Target, patatin from a flowering plant: MSLPPSHEKMVTVLSIDGGGIRGIIPGTSLAFLESKLQELDGENARLADYFDVIAGTSTGGLVTAMITAPDKDNRPLYAAKDIVNFYLEHCPKIFPQKSSGLTAVVQNLIEALSGPKYDGKYLHSLVRRLLGETCLDKMLTNVVIPSFDIKLLQPTIFTTHNVRSIYQKNPLISDVCISTSAAPTYLPPHQFEVRDKKLGTSKVYNLIDGGVCANNPVRHAFIEV

Starting nanobody: QVQLVESGGGMVQPGGSLRLSCAASGFSFNFYVMSWVRRAPGKGPEWVSYINVSGRTTLYADSVKGRFTISRDNAKNTLYLQMNSLKPEDTALYYCAREAIESDGYDYWGQGTQVTVSS

Predicted starting complex, target first:
Amino acid sequence: MSLPPSHEKMVTVLSIDGGGIRGIIPGTSLAFLESKLQELDGENARLADYFDVIAGTSTGGLVTAMITAPDKDNRPLYAAKDIVNFYLEHCPKIFPQKSSGLTAVVQNLIEALSGPKYDGKYLHSLVRRLLGETCLDKMLTNVVIPSFDIKLLQPTIFTTHNVRSIYQKNPLISDVCISTSAAPTYLPPHQFEVRDKKLGTSKVYNLIDGGVCANNPVRHAFIEV
Amino acid sequence: QVQLVESGGGMVQPGGSLRLSCAASGFSFNFYVMSWVRRAPGKGPEWVSYINVSGRTTLYADSVKGRFTISRDNAKNTLYLQMNSLKPEDTALYYCAREAIESDGYDYWGQGTQVTVSS
């Protein structure tokens, strides 16, 4: 049996919205979808097996990395069901609640005038420990993770495609996740350097959350495919 | 409530082997870096081995390299230490320790399992 030619050109894309603790909502939808795939194809089926591109911005970028990063057997490190547990266990420590009511209104104004609401230390430590030394080129399917460079004033869209070409340096996926999650007023910008030993060059990135320039990462997924 | 329960200790002759297990509950084990730490009689704690969340990266103290193997099964929430070619100086109370996220250190420990190596 031969497949129709149009089937070979179909590109399946999963886009994951971010937004702080709101990542629990897409996490439950992803867990449900993966559980149904597992009913059909076995308990080891994972979303990365079914989508040609997975894209995400902000906390959606972190979810993208978690479900596409490889374990020791080159299988996805986390199942989609782990995403809900991740948010429940760690989100209160990433975004600690400091106050409520009128005090919260005054505090939010002070923080808007004073810089980011959160220092990002817990998030950085957590993401580094989860993703370790894994680089973007090792993701188990094609990923698209937008960010924005505040010194160059332009988008920086991290993709597996761009890394495999010489157009983009090959960063740690942890640096990509921290960068795309650095929402203005909530988390500080992320600065890091990526060296290319083959070319003897390096690039310094100064990045914030990609939501300032790429509200829908699916658009960038089509460009990169 | 976070719990870490070590088992598999016992008495063994020099050159023997033991396999330690640590059952984790009350937290999502697969998000945490884990270590084995031991305390010999009359001594302070000594780091033995380290394993990252995926199990891909392991580290060992020089005193146990080549003899001990750390592993983890994230599906079973269990950490392991395979100890071969045991020596009398390996006699200690062995603890499973969870690394803290924000600091260099351990935020939870088990009760320990005793390993005694003697003839």

The site spans patatin's helical residues around D82–K93 and Y122–L130, with loop residues including D71, K72, L77 and Y78. In the starting binder, CDR1 sets F31 against the target's Y78, F86 and L130, CDR2 reaches target D71 and K72, and CDR3 gathers around target R129. Numbering is sequential along each chain and follows no antibody scheme. All structures and binding effects here are computed, and only experiments could confirm them. Each step mutates the baseline, the best design so far.

Step 1 makes V53->M, T58->E and I101->F, and computed binding goes down sharply. In CDR2, V53 rests against target L130 and T58 has no lasting contact. In CDR3, I101 fits against target Y122, S125 and L126. The variant cannot be placed reliably. Enlarging two contacting side chains may crowd the interface, but their effects are not separated.

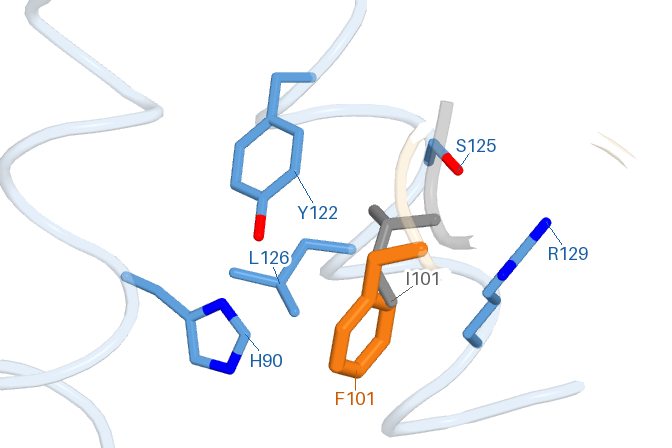
I101->F beside target Y122, S125 and L126, with the old side chain gray, the new one orange and target residues blue. The close-ups each come from a single predicted structure, whose polar contacts are dashed; the discussion ignores those that don't recur across predictions.

Step 2, with S28->T, G55->N and I101->F, is far inferior by the score. S28 in CDR1 hydrogen-bonds to target E89, and G55 in CDR2 grazes target K72. Again no dependable pose emerges. Suspicion falls on F101, common to both steps, although it is tested alone in neither.

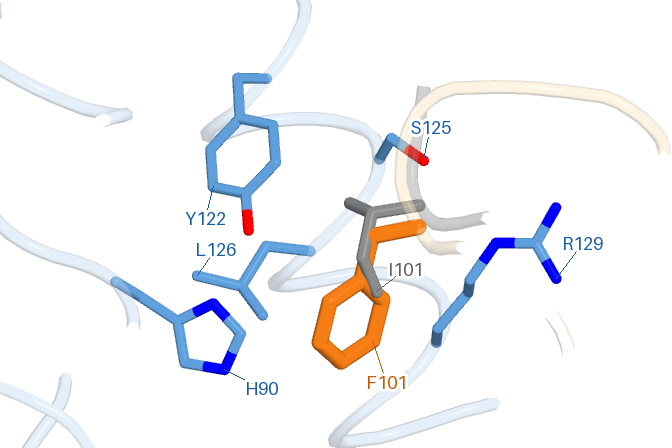
I101->F among target H90, Y122, L126 and R129.

Step 3 combines N30->V, V53->S, S54->E and R56->K, and computed binding falls steeply. N30 in CDR1 hydrogen-bonds to target D82, while S54 and R56 in CDR2 meet the target's D71–K72 loop. The new contacts are uncertain. Valine cannot make a side-chain hydrogen bond, serine offers target L130 less nonpolar surface, and glutamate may repel target D71, so any of these could contribute.

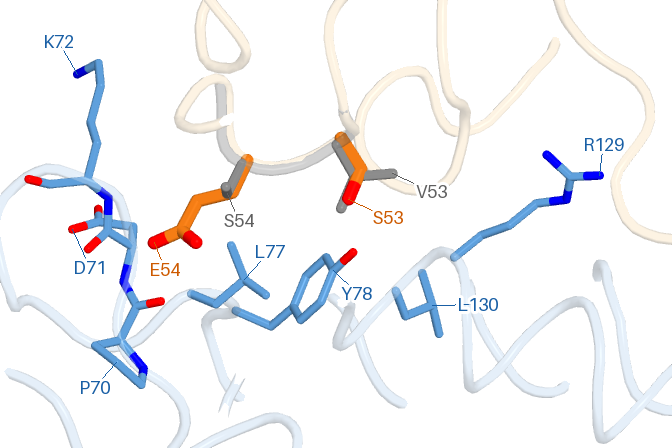
S54->E and V53->S, overlaid on the baseline pose, near target D71, K72 and L130.

Step 4 tries N30->V, F31->R and D104->T, and the result is much inferior by the score. The binder's F31 lies against target Y78, D82, N85, F86 and L130, whereas D104 in CDR3 only brushes target R129. The variant has no trustworthy placement. Putting a charge where an aromatic ring meets a largely nonpolar patch is a plausible cost, as is losing the amide of N30.

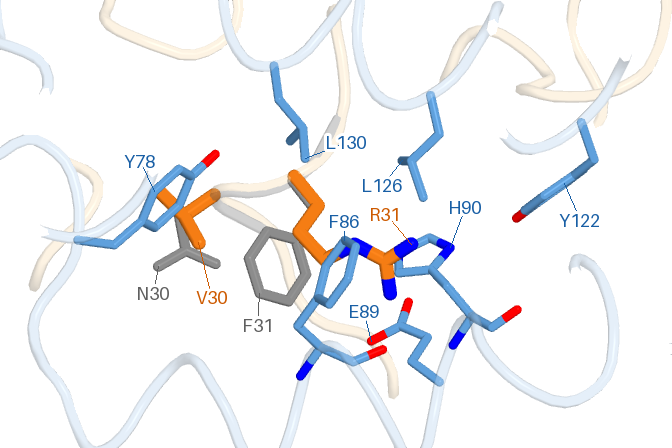
F31->R and N30->V, overlaid on the baseline pose, near target Y78, F86 and L130.

Step 5 is V53->M alone, and computed binding drops a long way. Valine's contact with target L130 gives way to a complex with no settled geometry. In this background methionine is enough to do the damage, perhaps because the surrounding loops cannot accommodate its length.

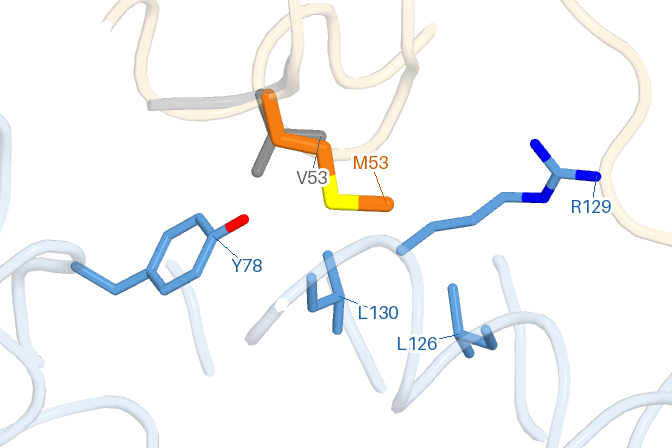
V53->M, overlaid on the baseline pose, beside target L126, R129 and L130.

Step 6 makes G55->M, R56->S and S103->L, leaving computed binding about level. S56 loses arginine's hydrogen bond to the target D71 backbone and its contact with K72. In CDR3, L103 loses a backbone hydrogen bond to target R129. Meanwhile M55 meets target K72 and S54 gains target L77, so gains may offset losses. The mutations are not kept.

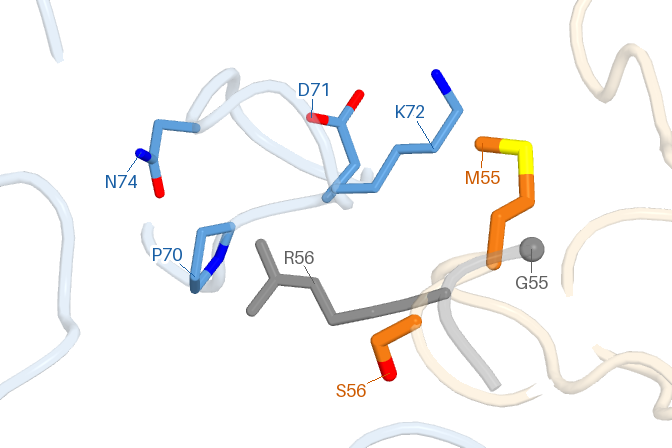
R56->S and G55->M beside target P70, D71 and K72.

Step 7, S28->T alone, is essentially a tie by the score. Threonine retains a hydroxyl, and the side-chain and backbone hydrogen bonds to target E89 persist. New contacts from F31 to target H90 and from S54 to target L77 bring no evident benefit. The starting design remains the baseline.

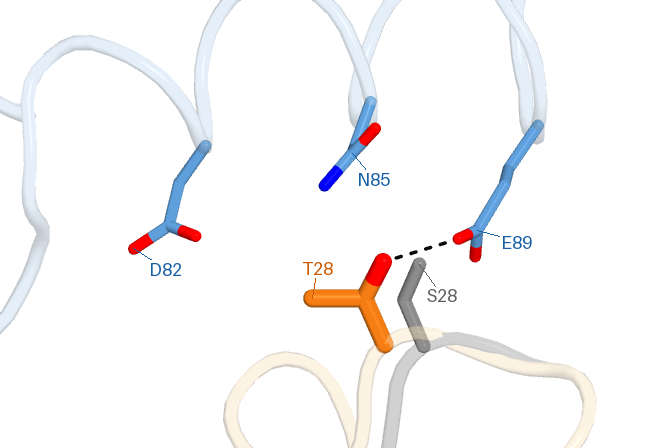
S28->T near target D82, N85 and E89.

Step 8 introduces N30->K, V53->T and T58->I, and computed binding goes up. K30 keeps the backbone hydrogen bond to target Y78 and replaces a neutral hydrogen bond to target D82 with a salt bridge. T53, about the size of valine, stays against target L130 and adds a hydrogen bond to its backbone. I58 has no stable contact. Elsewhere, S54 gains target L77 and F31 loses target N85. The new polar pairings are the likeliest explanation, though neither is isolated. All three mutations enter the baseline.

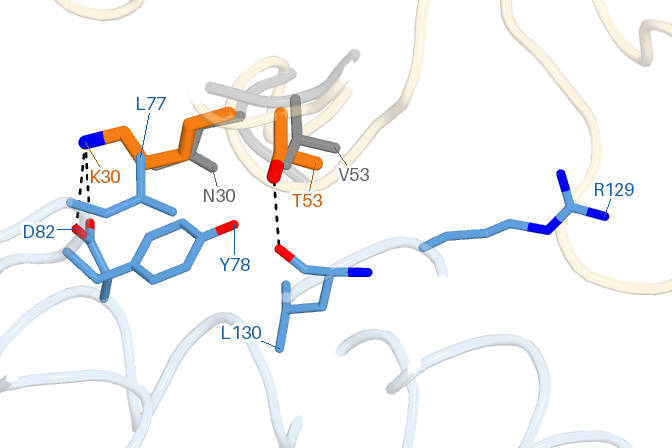
N30->K and V53->T with target Y78, D82 and L130.

Step 9 brings F27->K, S28->T, R56->I and A100->D, and the design is far superior by the score. In CDR1, F27 only skims target E89, whereas K27 lies against target N85. T28 touches target E89 without serine's hydrogen bonds, and the binder's unchanged R98 gains a salt bridge to that glutamate. I56 stays against target D71 and K72 but loses arginine's hydrogen bond. D100 in CDR3 gives up a backbone hydrogen bond to target R129. The new salt bridge may help, but the contacts do not fully explain so large a gain. All four mutations carry forward.

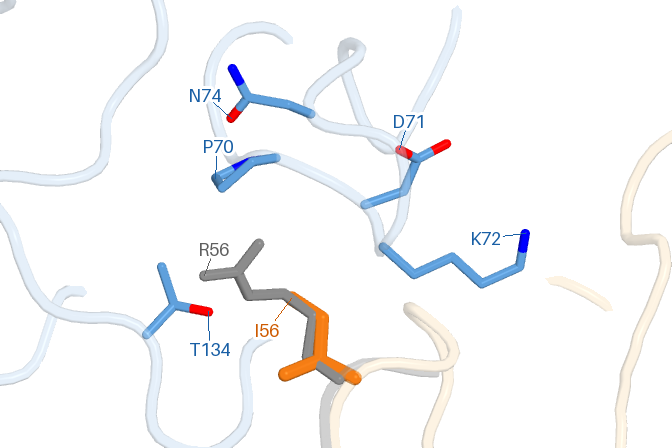
R56->I beside target P70, D71 and K72.

Step 10 applies T28->R, K30->E, S54->D and I101->A, sending computed binding far down. No convincing pose remains. E30 would turn the salt bridge with target D82 into a meeting of like charges, and D54 would add an acid near target D71. Alanine is probably too short to cover target H90, Y122, S125 and L126 as I101 does.

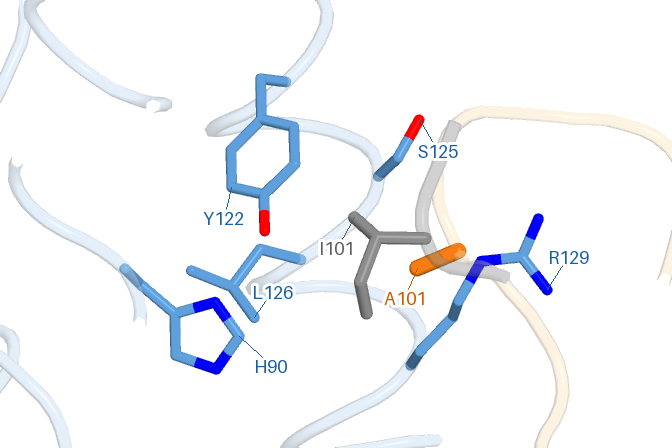
I101->A, overlaid on the baseline pose, among target H90, Y122, S125 and L126.

Step 11, with I56->Y, I58->E and I101->F, comes out greatly inferior by the score. Y56 touches target D71 and K72 as isoleucine does, and position 58 still has no steady partner. F101 keeps isoleucine's neighbours and also leans on target R129, while its backbone hydrogen bond shifts from target R129 to S125. That shift might reflect a poor fit for the ring, but the contacts offer no clear explanation for the loss.

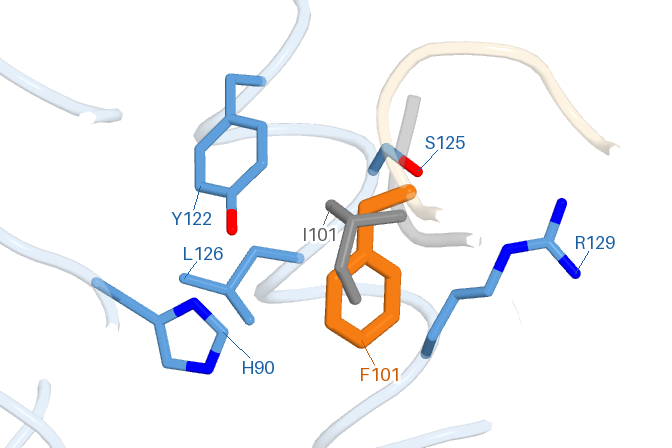
I101->F with target H90, Y122, S125 and R129.

Step 12 is T53->M alone, and computed binding rises. Methionine gives up threonine's hydrogen bond to the target L130 backbone and lies across target R129 and L130. The binder's N52 gains a hydrogen bond to the target R129 backbone, and the F31 backbone gains one to target H90. F31 lets go of target L130, K27 leaves target N85, and S54 trades target L77 for D71. The same residue is strongly harmful in step 5, so its value depends on the background. Possibly the intervening mutations let the loops settle around a longer side chain. M53 joins the baseline.

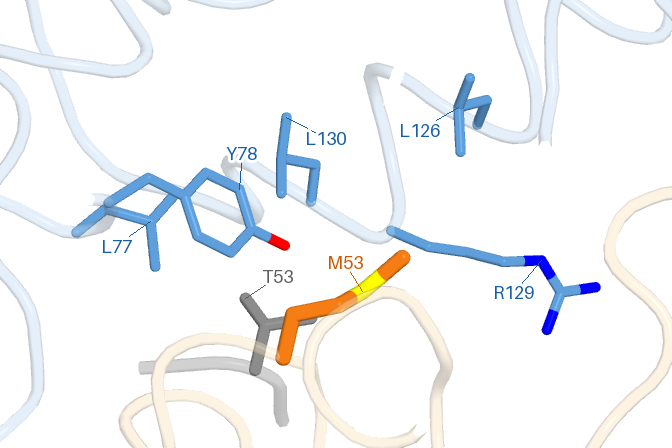
T53->M near target Y78, R129 and L130.

Step 13 makes F31->I, Y50->P and S103->R, and computed binding goes down heavily. In the baseline, F31 covers target Y78, D82, N85 and F86, Y50 in CDR2 has a glancing contact with target R129, and the S103 backbone hydrogen-bonds to that arginine. The variant's position is unresolved. Isoleucine lacks the broad ring, proline may distort the binder's strand, and R103 may repel target R129.

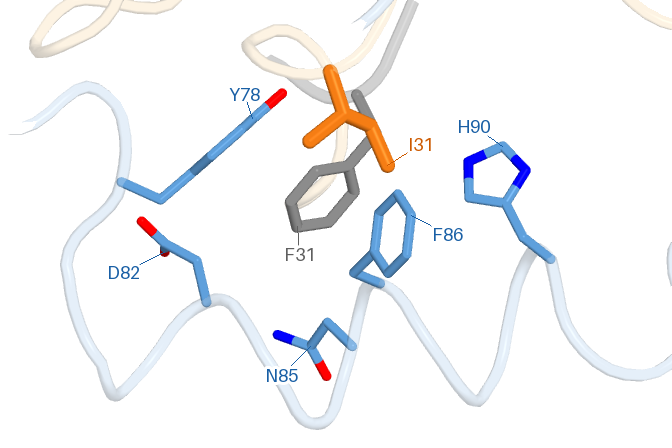
F31->I among target Y78, D82, N85 and F86.

Step 14 combines K30->L, N52->S and S54->D, and is inferior by the score by a wide margin. With no reliable pose, the reasons are inferred. Leucine cannot form the salt bridge to target D82, serine may not reach the target R129 backbone, and aspartate would sit beside target D71.

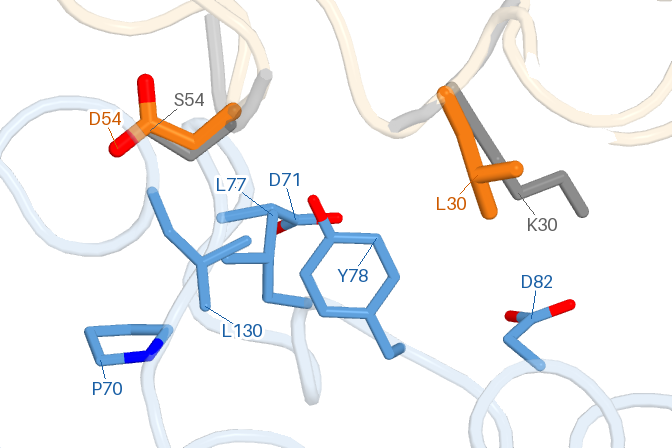
K30->L and S54->D near target D71, Y78 and D82.

The best design is the baseline from step 12, with computed binding far above the start and a confidently predicted interface. It carries F27->K, S28->T, N30->K, V53->M, R56->I, T58->I and A100->D.

Final nanobody: QVQLVESGGGMVQPGGSLRLSCAASGKTFKFYVMSWVRRAPGKGPEWVSYINMSGITILYADSVKGRFTISRDNAKNTLYLQMNSLKPEDTALYYCAREDIESDGYDYWGQGTQVTVSS

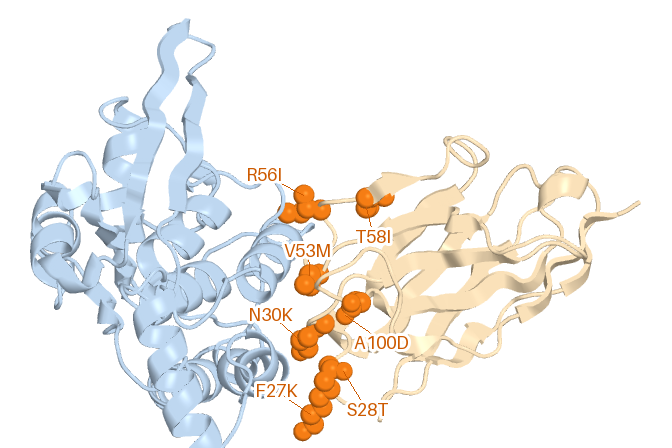
The whole final complex, with patatin pale blue, the binder pale orange and side chains that differ from the start as orange spheres.

Against this patatin site, the predictions favor nonpolar contacts flanked by complementary charges. In CDR1, that means lysine at 30 facing target D82, an aromatic ring at 31 against target Y78 and F86, and tyrosine at 32 beside target E89 and H90. In CDR3, they favor a mid-sized aliphatic residue at 101 against target Y122 and L126, arginine at 98 for target E89, and acids at 99 and 104 for target R129. In CDR2, N52 hydrogen-bonds to the target backbone, position 56 can do without a positive charge, and methionine at 53 helps only with the other retained mutations in place.

The predictions argue against acids at binder positions 30 and 54, which face target aspartates, and against a nonpolar residue at 30, losing the ring at 31, or phenylalanine or alanine at 101. These cautions all come from steps with several mutations, so each is less certain than the background dependence seen at position 53.